# Fitting an antibody Fv to a mixed polar and hydrophobic PAS surface

The site on this target, a PAS domain S-box protein from Enterobacterales, posed a problem of mixed chemistry. Leucines and isoleucines lay among acidic side chains and exposed backbone, so a binder had to cover hydrophobic patches while still giving the nearby polar groups hydrogen-bond partners. All structures and binding effects described here were computed, not measured in a laboratory.

Target sequence: MEITLQHFLMTLGDAVVISDVSGNITLWNAAAERLFGFTQAQALGASLDIIIPEKYRQRHWTGYGNTMHNRMTKYHASLLRVPAVKQDGSLISIAFTVALLPGIKKEDSLIVAIIRDDTANFNEHKKG

Starting Fv: VH: QITLKESGPTLVKPTQTLTLTCTFSGFSLSKYYSWVSWIRQPPGKALEWLASINGFDMEVYNPSLKSRLTVTKDTSKNQVVLTMTNMDPVDTATYYCARRVHSAFAYWGQGTLVTVSS VL: DIQMTQSPSSLSTSVGDRVTITCRASQDITDRLAWYQQKPGKAPKLLIYDATSLHSGVASRFSGSGSGTDFTFTISSLQPEDVATYFCQQSAYSPPTFGQGTKLEIK

A model of the two together, with the target as the first chain:
């Protein structure tokens, strides 16, 4: 059996989202559709803002810009946890890791996020 | 230097399939993971985005035209091909290919006018 | 789809005048708005991206402002070569959509 990159990405259980230097989505796999509710047609070419709650956007874009400017992520193997918003407007908690794919020029660099739903975990930690 | 050029037929008859090729230079979809897009402009009307493809083979289509459109690429030839089925006189337009940089279409081909008439 | 409404549809003014064109999005697109210039028989030329950023090689008399739903494009001092149609375009949401344009002429 020949495994293509497309077949591999579409079979993963975790969401894969790739975005460019400006935060525009260049890859959105089947798990990302399931997790966030946006279809590939809705997400591809759109801004990451579609999944970022408004009050967290400034912090997100500051960190995103630093990673792209420095051509390195300080988060490499670390698991990050943030809120996200789905297509239907509902709020979820996600856990994810990020990697930088450096380009020949800074403007060609990409950020890859591997993401899973963390809402059940987050809700357990809120119990007293 | 980035250039794009559209090629294909300039006259098609209603119901025929249109095939257009965008040949580009100065960048490669395999190295830059950027988008090549097809955009059309009917005479005297607004631009309408049709489809895009990137180096990850992600394809995205205008929902109003999705059933009629296919976009493919040949990275080794630096080409992107648009196929649009069941052409109609209302599809008469100038067809452009463009490269997206940041959030905008920064580089455009010169365009090719496609006339659909019997 | 997000509707982009430009105003005015046409404009006639004098060399040296300040030109202002507006664009309104049917929903919040943050700053994901571009402005293009198009002359008859030619492809669009990108002037401004992300609402305010001047594209490389574009004259400094062109500027953009705004965020959310209301955006403004300005030519600080109109030059003869600026006769063209100007379009806005949003890229916050798929599909990207364009305004119908503002035709700019010189008196």
């Amino acid at each position: 059996m020949e495994i293509t990159l497309q077949h591999f990405l579409m079979t993963l259980g975790d969401a894969v989202v790739i975005s460019d230097v400006s935060g525009n989505i260049t890859l959105w796999n089947a798990a990302a559709e399931r997790l966030f509710g946006f279809t590939q047609a809705q997400a591809l070419g759109a801004s990451l803002d579609i999944i970022i709650p408004e009050k967290y956007r400034q912090r997100h874009w500051t960190g995103y810009g630093n990673t792209m400017h420095n051509r390195m992520t300080k988060y490499h193997a670390s698991l990050l946890r943030v809120p996200a918003v789905k297509q239907d407007g509902s709020l979820i908690s996600i856990a994810f890791t990020v990697a930088l794919l450096p380009g020949i020029k800074k403007e060609d660099s990409l950020i890859v996020a591997i993401i899973r739903d963390d809402t059940a975990n987050f809700n357990e930690h809120k119990k007293g | 230097q980035i250039t794009l050029k559209e090629s294909g037929p300039t006259l098609v008859k209603p119901t025929q399939t249109l095939t257009l090729t965008c040949t580009f230079s100065g960048f490669s979809l395999s190295k830059y993971y950027s988008w090549v897009s097809w955009i059309r402009q009917p005479p005297g009307k607004a631009l309408e985005w049709l489809a895009s493809i990137n180096g990850f083979d992600m394809e995205v289509y205008n929902p109003s035209l999705k059933s009629r459109l296919t976009v493919t690429k040949d990275t080794s030839k630096n080409q992107v091909v648009l196929t649009m089925t069941n052409m109609d006189p209302v599809d008469t337009a100038t067809y452009y290919c463009a490269r997206r940089v940041h959030s905008a279409f920064a580089y455009w081909g010169q365009g090719t006018l496609v006339t659909v008439s019997s | 789809d997000i509707q982009m409404t430009q105003s005015p549809s046409s404009l006639s003014t004098s060399v040296g005048d300040r030109v202002t064109i507006t664009c309104r999005a049917s929903q919040d697109i943050t700053d994901r708005l571009a402005w293009y210039q198009q002359k008859p028989g030619k492809a669009p030329k990108l002037l401004i991206y992300d609402a305010t950023s001047l594209h490389s090689g574009v004259a400094s008399r062109f500027s953009g402002s705004g965020s959310g739903t209301d955006f403004t494009f300005t030519i600080s001092s109109l030059q003869p070569e600026d006769v063209a149609t100007y379009f806005c375009q949003q890229s916050a949401y798929s599909p990207p959509t364009f305004g119908q344009g503002t035709k700019l002429e010189i008196k």

Binder residues are marked HC (heavy chain) or LC (light chain), and unmarked residues belong to the target. Numbering runs sequentially along each chain. Each step mutated the working design, meaning the best one so far, and was judged against it.

## The light chain loops and CDR-H1

Following LC Ser94Gly in step 1, the complex was predicted to be far less stable. This CDR-L3 serine had hydrogen-bonded to the backbone of target Ala41 and rested against Gln42. The glycine variant could not be placed reliably, so the lost hydroxyl and a looser loop were only possible causes.

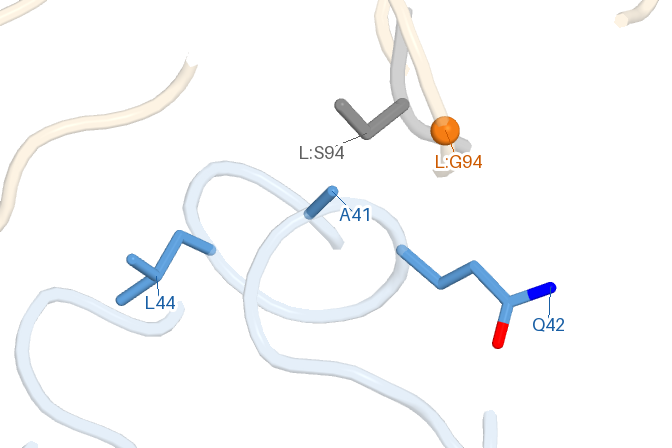
LC Ser94Gly, with the old side chain in gray, the new residue in orange, and target Ala41, Gln42 and Leu44 in blue. Dashes in these pictures mark polar contacts in a single prediction; some don't hold up in repeat predictions, and the text doesn't count them.

When step 2 introduced HC Trp35Leu, predicted binding declined sharply. The CDR-H1 tryptophan had covered target Thr26 and Leu44, and no convincing complex emerged without it. Leucine is also hydrophobic, but was probably too small to span that strand and loop as the indole had.

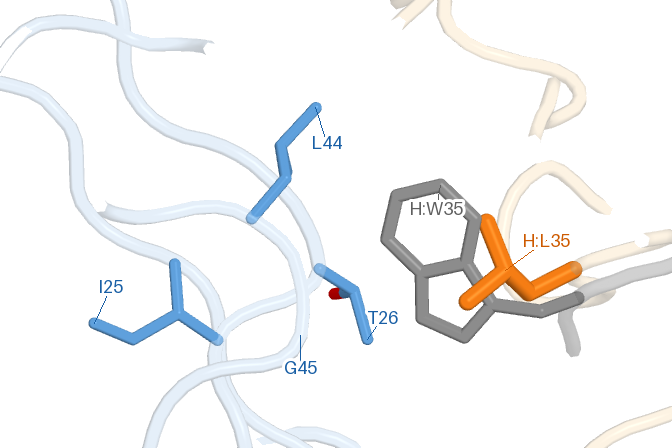
HC Trp35Leu beside target Ile25, Thr26, Leu44 and Gly45.

With LC Arg32Met in step 3, the Fv was modelled as binding much less tightly. The CDR-L1 arginine had hydrogen-bonded to the backbone of target Ser22 and leaned on Ser47. Methionine keeps much of the length but cannot donate that bond, which may explain why its binding mode was uncertain.

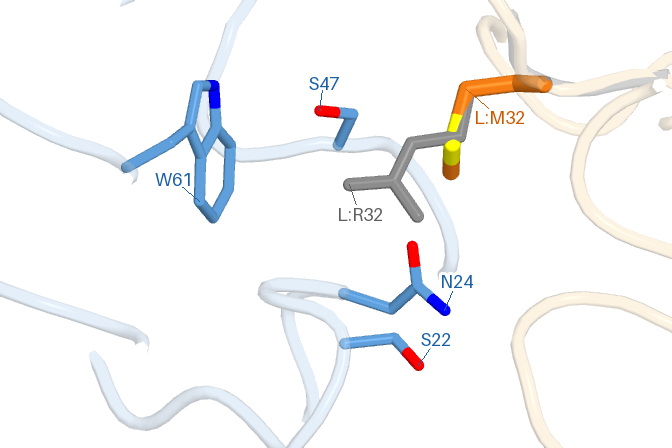
LC Arg32Met laid onto the earlier design's pose, near target Ser22, Asn24, Ser47 and Trp61.

For the binder carrying LC Arg32Gln in step 4, computed association was strongly disfavored, again without a dependable structure. Glutamine can donate hydrogen bonds, so polarity alone seemed insufficient. The position probably needed arginine's reach toward target Ser22, its charge, or both.

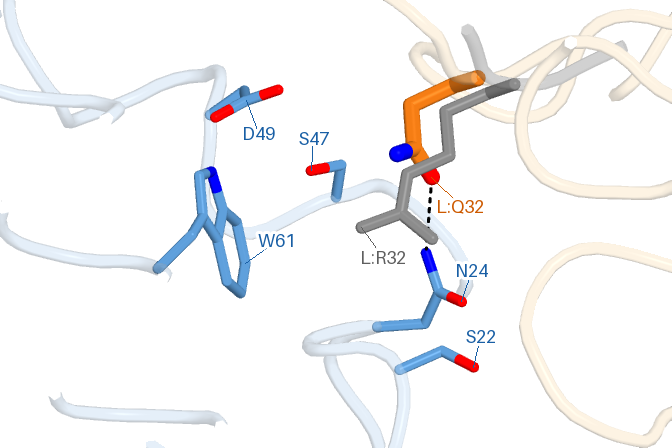
LC Arg32Gln among target Ser22, Asn24, Ser47, Asp49 and Trp61.

Following LC Ala92Met in step 5, the modelled complex was more stable, and this became the working design. Alanine had offered a backbone-to-backbone hydrogen bond with target Ser47. Methionine kept it and also lay against Asp49 and Ile50, while LC Thr30 came into contact with Asp49. The long, flexible side chain apparently covered helical surface that a methyl group could not reach.

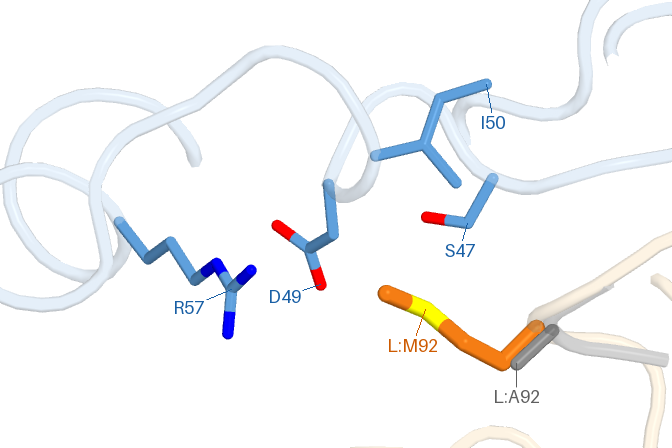
LC Ala92Met with target Ser47, Asp49, Ile50 and Arg57.

## The heavy chain against the target's leucines

When HC Tyr33Phe entered the working design in step 6, predicted binding held steady, and the mutation was not kept. By then the CDR-H1 tyrosine touched target Leu110 and Asp108 and hydrogen-bonded to the latter. Phenylalanine retained only the Leu110 contact, suggesting that the hydroxyl added little.

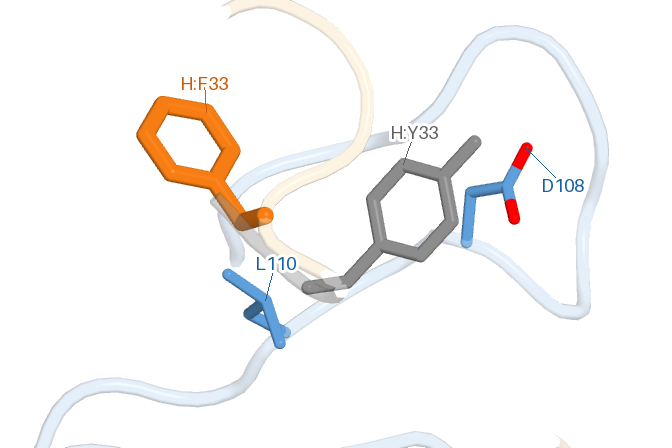
HC Tyr33Phe next to target Asp108 and Leu110.

With HC Met58Ser in step 7, the Fv was expected to bind about as tightly, so methionine stayed. It had reached from CDR-H2 to target Leu27 and Leu44. Serine gave up Leu27, kept Leu44 and hydrogen-bonded to the Thr26 backbone, plausibly an even trade of hydrophobic contact for polar contact.

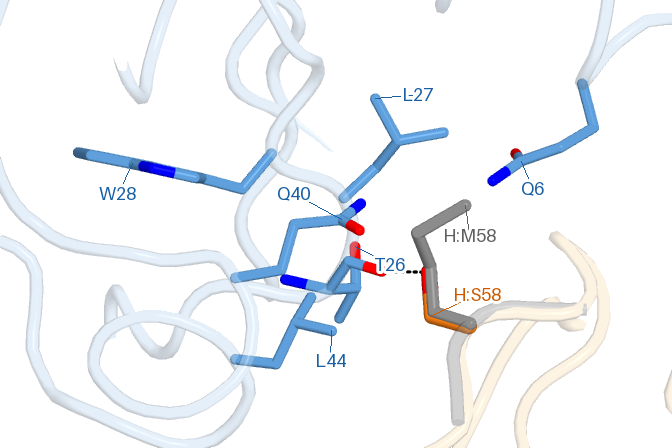
HC Met58Ser with nearby target residues including Gln6, Thr26, Leu27 and Leu44.

## CDR-L3 at the helix bearing target Ala41

For the binder carrying LC Ser94Gly in step 8, predicted association was on par with the working design, which stayed unchanged. Serine's contacts with target Ala41 and Gln42 gave way to a backbone-to-backbone hydrogen bond with Gln42. LC Arg32 also gained a hydrogen bond to Asn24, and LC Tyr93 met Phe38. The same mutation had fared very badly in step 1, and the only difference was LC Met92, whose extra packing may have made the serine dispensable.

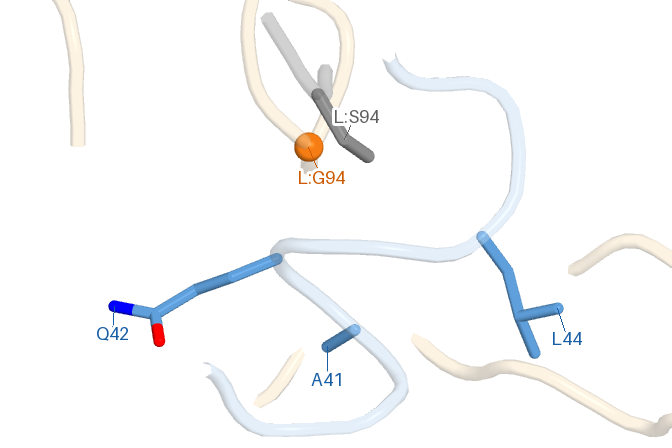
LC Ser94Gly facing target Ala41, Gln42 and Leu44.

Following LC Ser94Tyr in step 9, the computed complex was far less stable. No trustworthy arrangement showed what replaced serine's bond to target Ala41. A large, rigid ring may simply not have fitted against this helix.

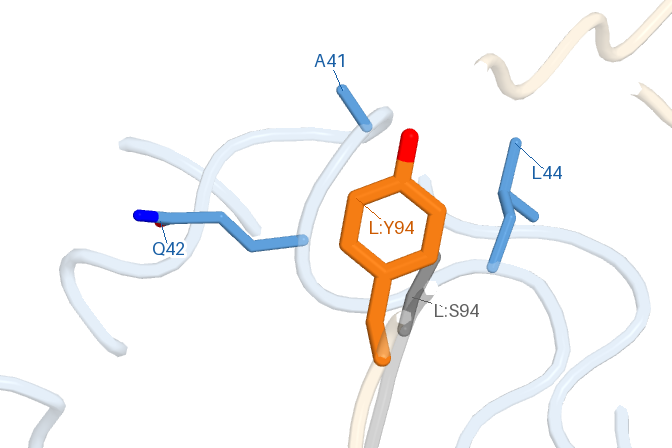
LC Ser94Tyr beside target Ala41, Gln42 and Leu44.

## CDR-H3 at the loop bearing target Ser22

When step 10 introduced HC His102Gly, predicted binding improved, and the mutation joined LC Met92 in the working design. Histidine had only grazed target Val21, Ser22, Asn24 and Glu107, and glycine's contacts with Asp20, Val21, Ser22 and Asn24 were similarly faint. The gains lay elsewhere: HC Val101 met Glu107, the HC Ser103 backbone hydrogen-bonded to Ser22, and HC Met58 reached Gln6. Replacing a bulky, underused side chain with flexible glycine probably let the neighbors settle.

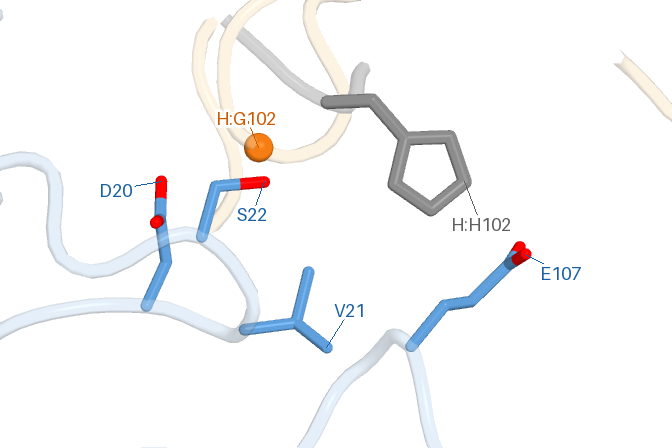
HC His102Gly near target Asp20, Val21, Ser22 and Glu107.

With HC Ser103Arg in step 11, the Fv was predicted to bind less tightly. Serine had bonded to target Ser22 through its own backbone, whereas arginine lay against Ser22 and bonded to that residue's backbone. New hydrogen bonds linked HC Tyr33 to Asp108 and HC Gly102 to Asn24. However, HC Tyr32 left Ile104 and Asp108, and HC Arg99 lost its salt bridge to Asp108. Those losses seemed to outweigh the gains.

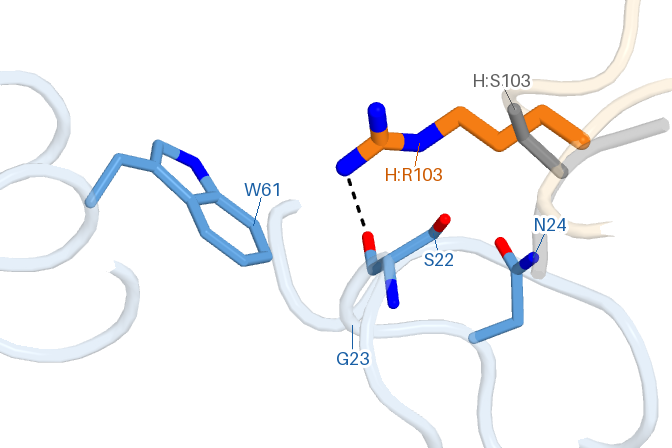
HC Ser103Arg with target Ser22, Gly23, Asn24 and Trp61.

## CDR-L3 and CDR-H2 along the target's backbone

For the binder carrying LC Met92Leu in step 12, modelled association was heavily disfavored. Leucine touched target Ser47 but lost both the backbone hydrogen bond there and methionine's packing against Asp49 and Ile50. LC Arg32 also parted from Trp61, and HC Tyr32 from Ile104 and Asp108, though HC Tyr33 and HC Gly102 gained contacts. Hydrophobicity was apparently not enough: a shorter, branched side chain may have disturbed a backbone pairing that both alanine and methionine allowed.

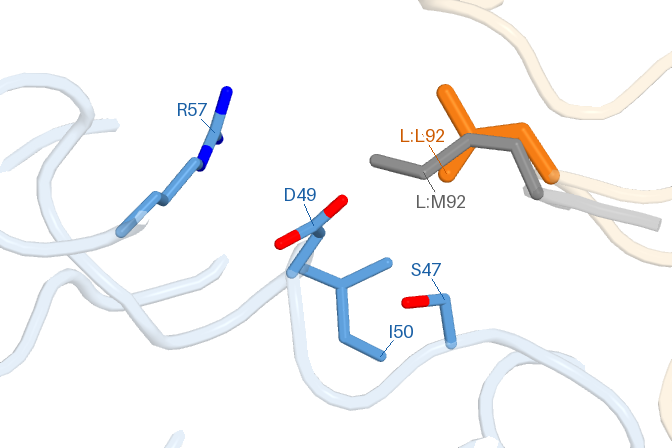
LC Met92Leu beside target Ser47, Asp49, Ile50 and Arg57.

Following HC Asn54Phe in step 13, the complex was predicted to be less stable. The CDR-H2 asparagine had hydrogen-bonded to the backbone of target Thr26, while phenylalanine lay against Thr26 and Leu110. HC Phe56 lost contact with Thr26, and the backbone bonds from HC Ser103 to Ser22 and LC Ser91 to Asn24 disappeared. New contacts by HC Trp35 and HC Gly102 seemingly could not make up for this, suggesting that the strand was better served by a small polar partner.

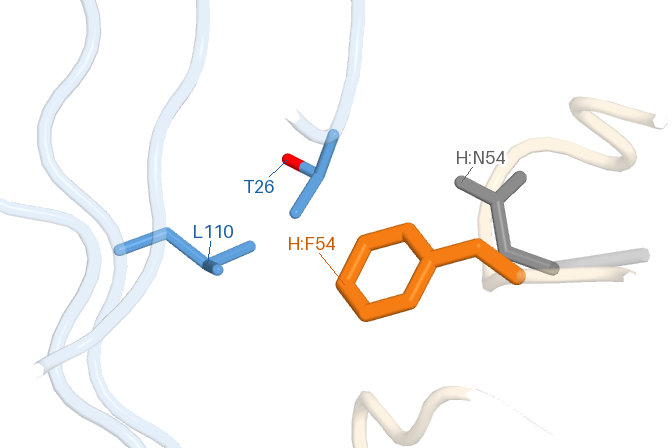
HC Asn54Phe next to target Thr26 and Leu110.

When LC Ser94Gln was introduced in step 14, computed binding was about the same, and serine remained. Glutamine exchanged the bond to target Ala41 for one to the Leu44 backbone and lay along Gln42, Leu44 and Gly45. HC Gly102 gained a bond to Asn24, but contacts lost by HC Met58, HC Ser103 and LC Ser91 may have cancelled the benefit. Unlike tyrosine, glutamine was presumably flexible enough to find another fit.

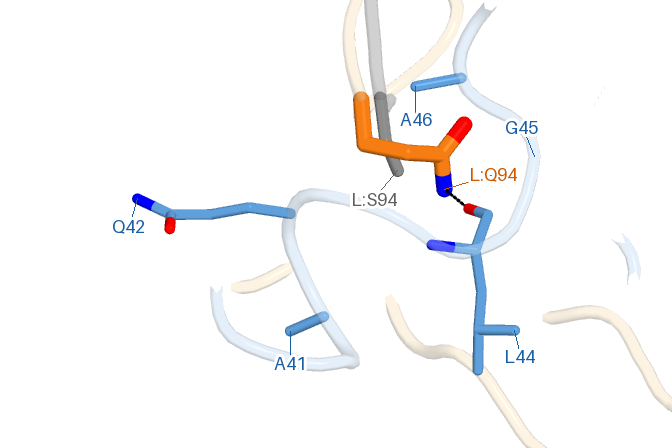
LC Ser94Gln among target Ala41, Gln42, Leu44, Gly45 and Ala46.

## The CDR-L1 arginine and the interface tyrosines

With LC Arg32Gly in step 15, the Fv was expected to bind far less tightly. Arginine had been hydrogen-bonding to the backbone of target Ser22 and resting on Trp61, and without it the Fv had no well-defined placement. As with methionine and glutamine, the likeliest cause was the loss of its long, charged donor group.

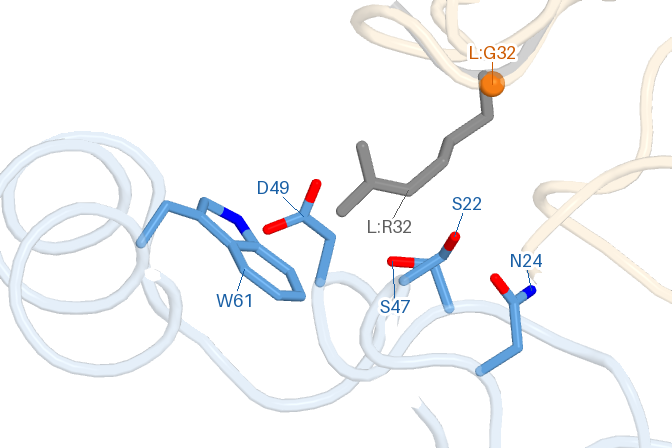
LC Arg32Gly laid onto the earlier design's pose, with target Ser22, Asn24, Ser47, Asp49 and Trp61.

For the binder carrying HC Tyr33Phe in step 16, predicted association roughly matched the working design, so tyrosine stayed. Either ring contacted target Leu110, and HC Val60 lost touch with Ala41 at no evident cost. As in step 6, the hydroxyl looked optional.

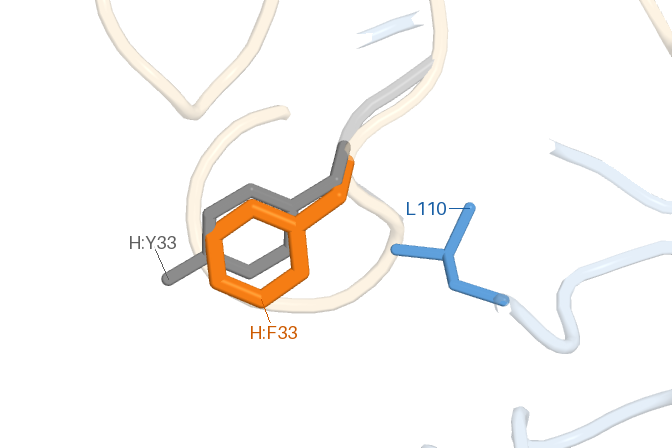
HC Tyr33Phe beside target Leu110.

Following LC Tyr93Phe in step 17, the modelled complex was about equally stable, and the mutation was not adopted. Both CDR-L3 residues sat against target Ile50, a nonpolar contact that presumably had no need of the hydroxyl.

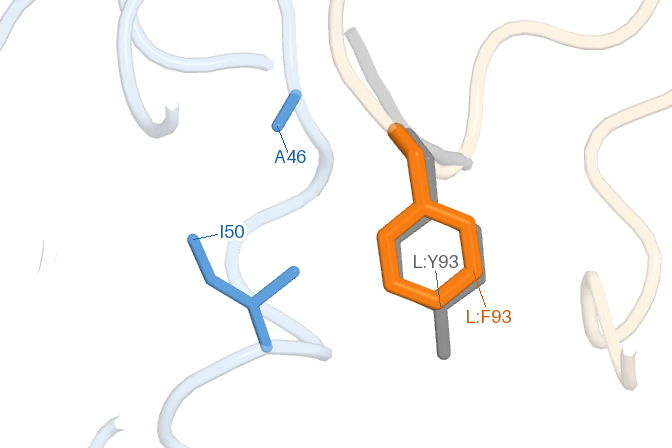
LC Tyr93Phe near target Ala46 and Ile50.

## The whole interface

The best design was LC Ala92Met/HC His102Gly. It was predicted to bind far better than the starting Fv, and its interface was modelled with confidence.

Final Fv: VH: QITLKESGPTLVKPTQTLTLTCTFSGFSLSKYYSWVSWIRQPPGKALEWLASINGFDMEVYNPSLKSRLTVTKDTSKNQVVLTMTNMDPVDTATYYCARRVGSAFAYWGQGTLVTVSS VL: DIQMTQSPSSLSTSVGDRVTITCRASQDITDRLAWYQQKPGKAPKLLIYDATSLHSGVASRFSGSGSGTDFTFTISSLQPEDVATYFCQQSMYSPPTFGQGTKLEIK

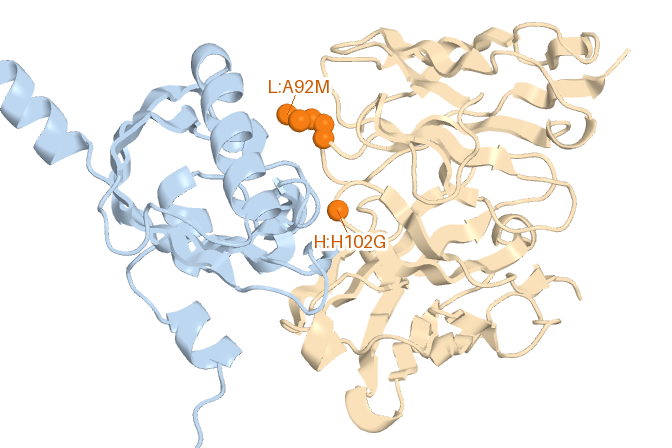
The whole final complex, with the target in pale blue, the binder in pale orange, and LC Ala92Met/HC His102Gly as orange spheres.

The predictions favored a binder that satisfied the target's backbone while covering the hydrophobic surface beside it. On the light chain, that meant arginine at LC 32 for target Ser22 and Trp61, and long, unbranched methionine at LC 92 to pair with Ser47 and reach Asp49 and Ile50. On the heavy chain, it meant broad tryptophan at HC 35 over Thr26 and Leu44, polar asparagine at HC 54 for the Thr26 backbone, and small glycine and serine at HC 102 and HC 103.

They tolerated phenylalanine at HC 33 or LC 93, serine at HC 58 and, in designs containing LC Met92, glycine or glutamine at LC 94. They disfavored replacing LC Arg32, leucine at HC 35 or LC 92, aromatic rings at HC 54 or LC 94, and arginine at HC 103.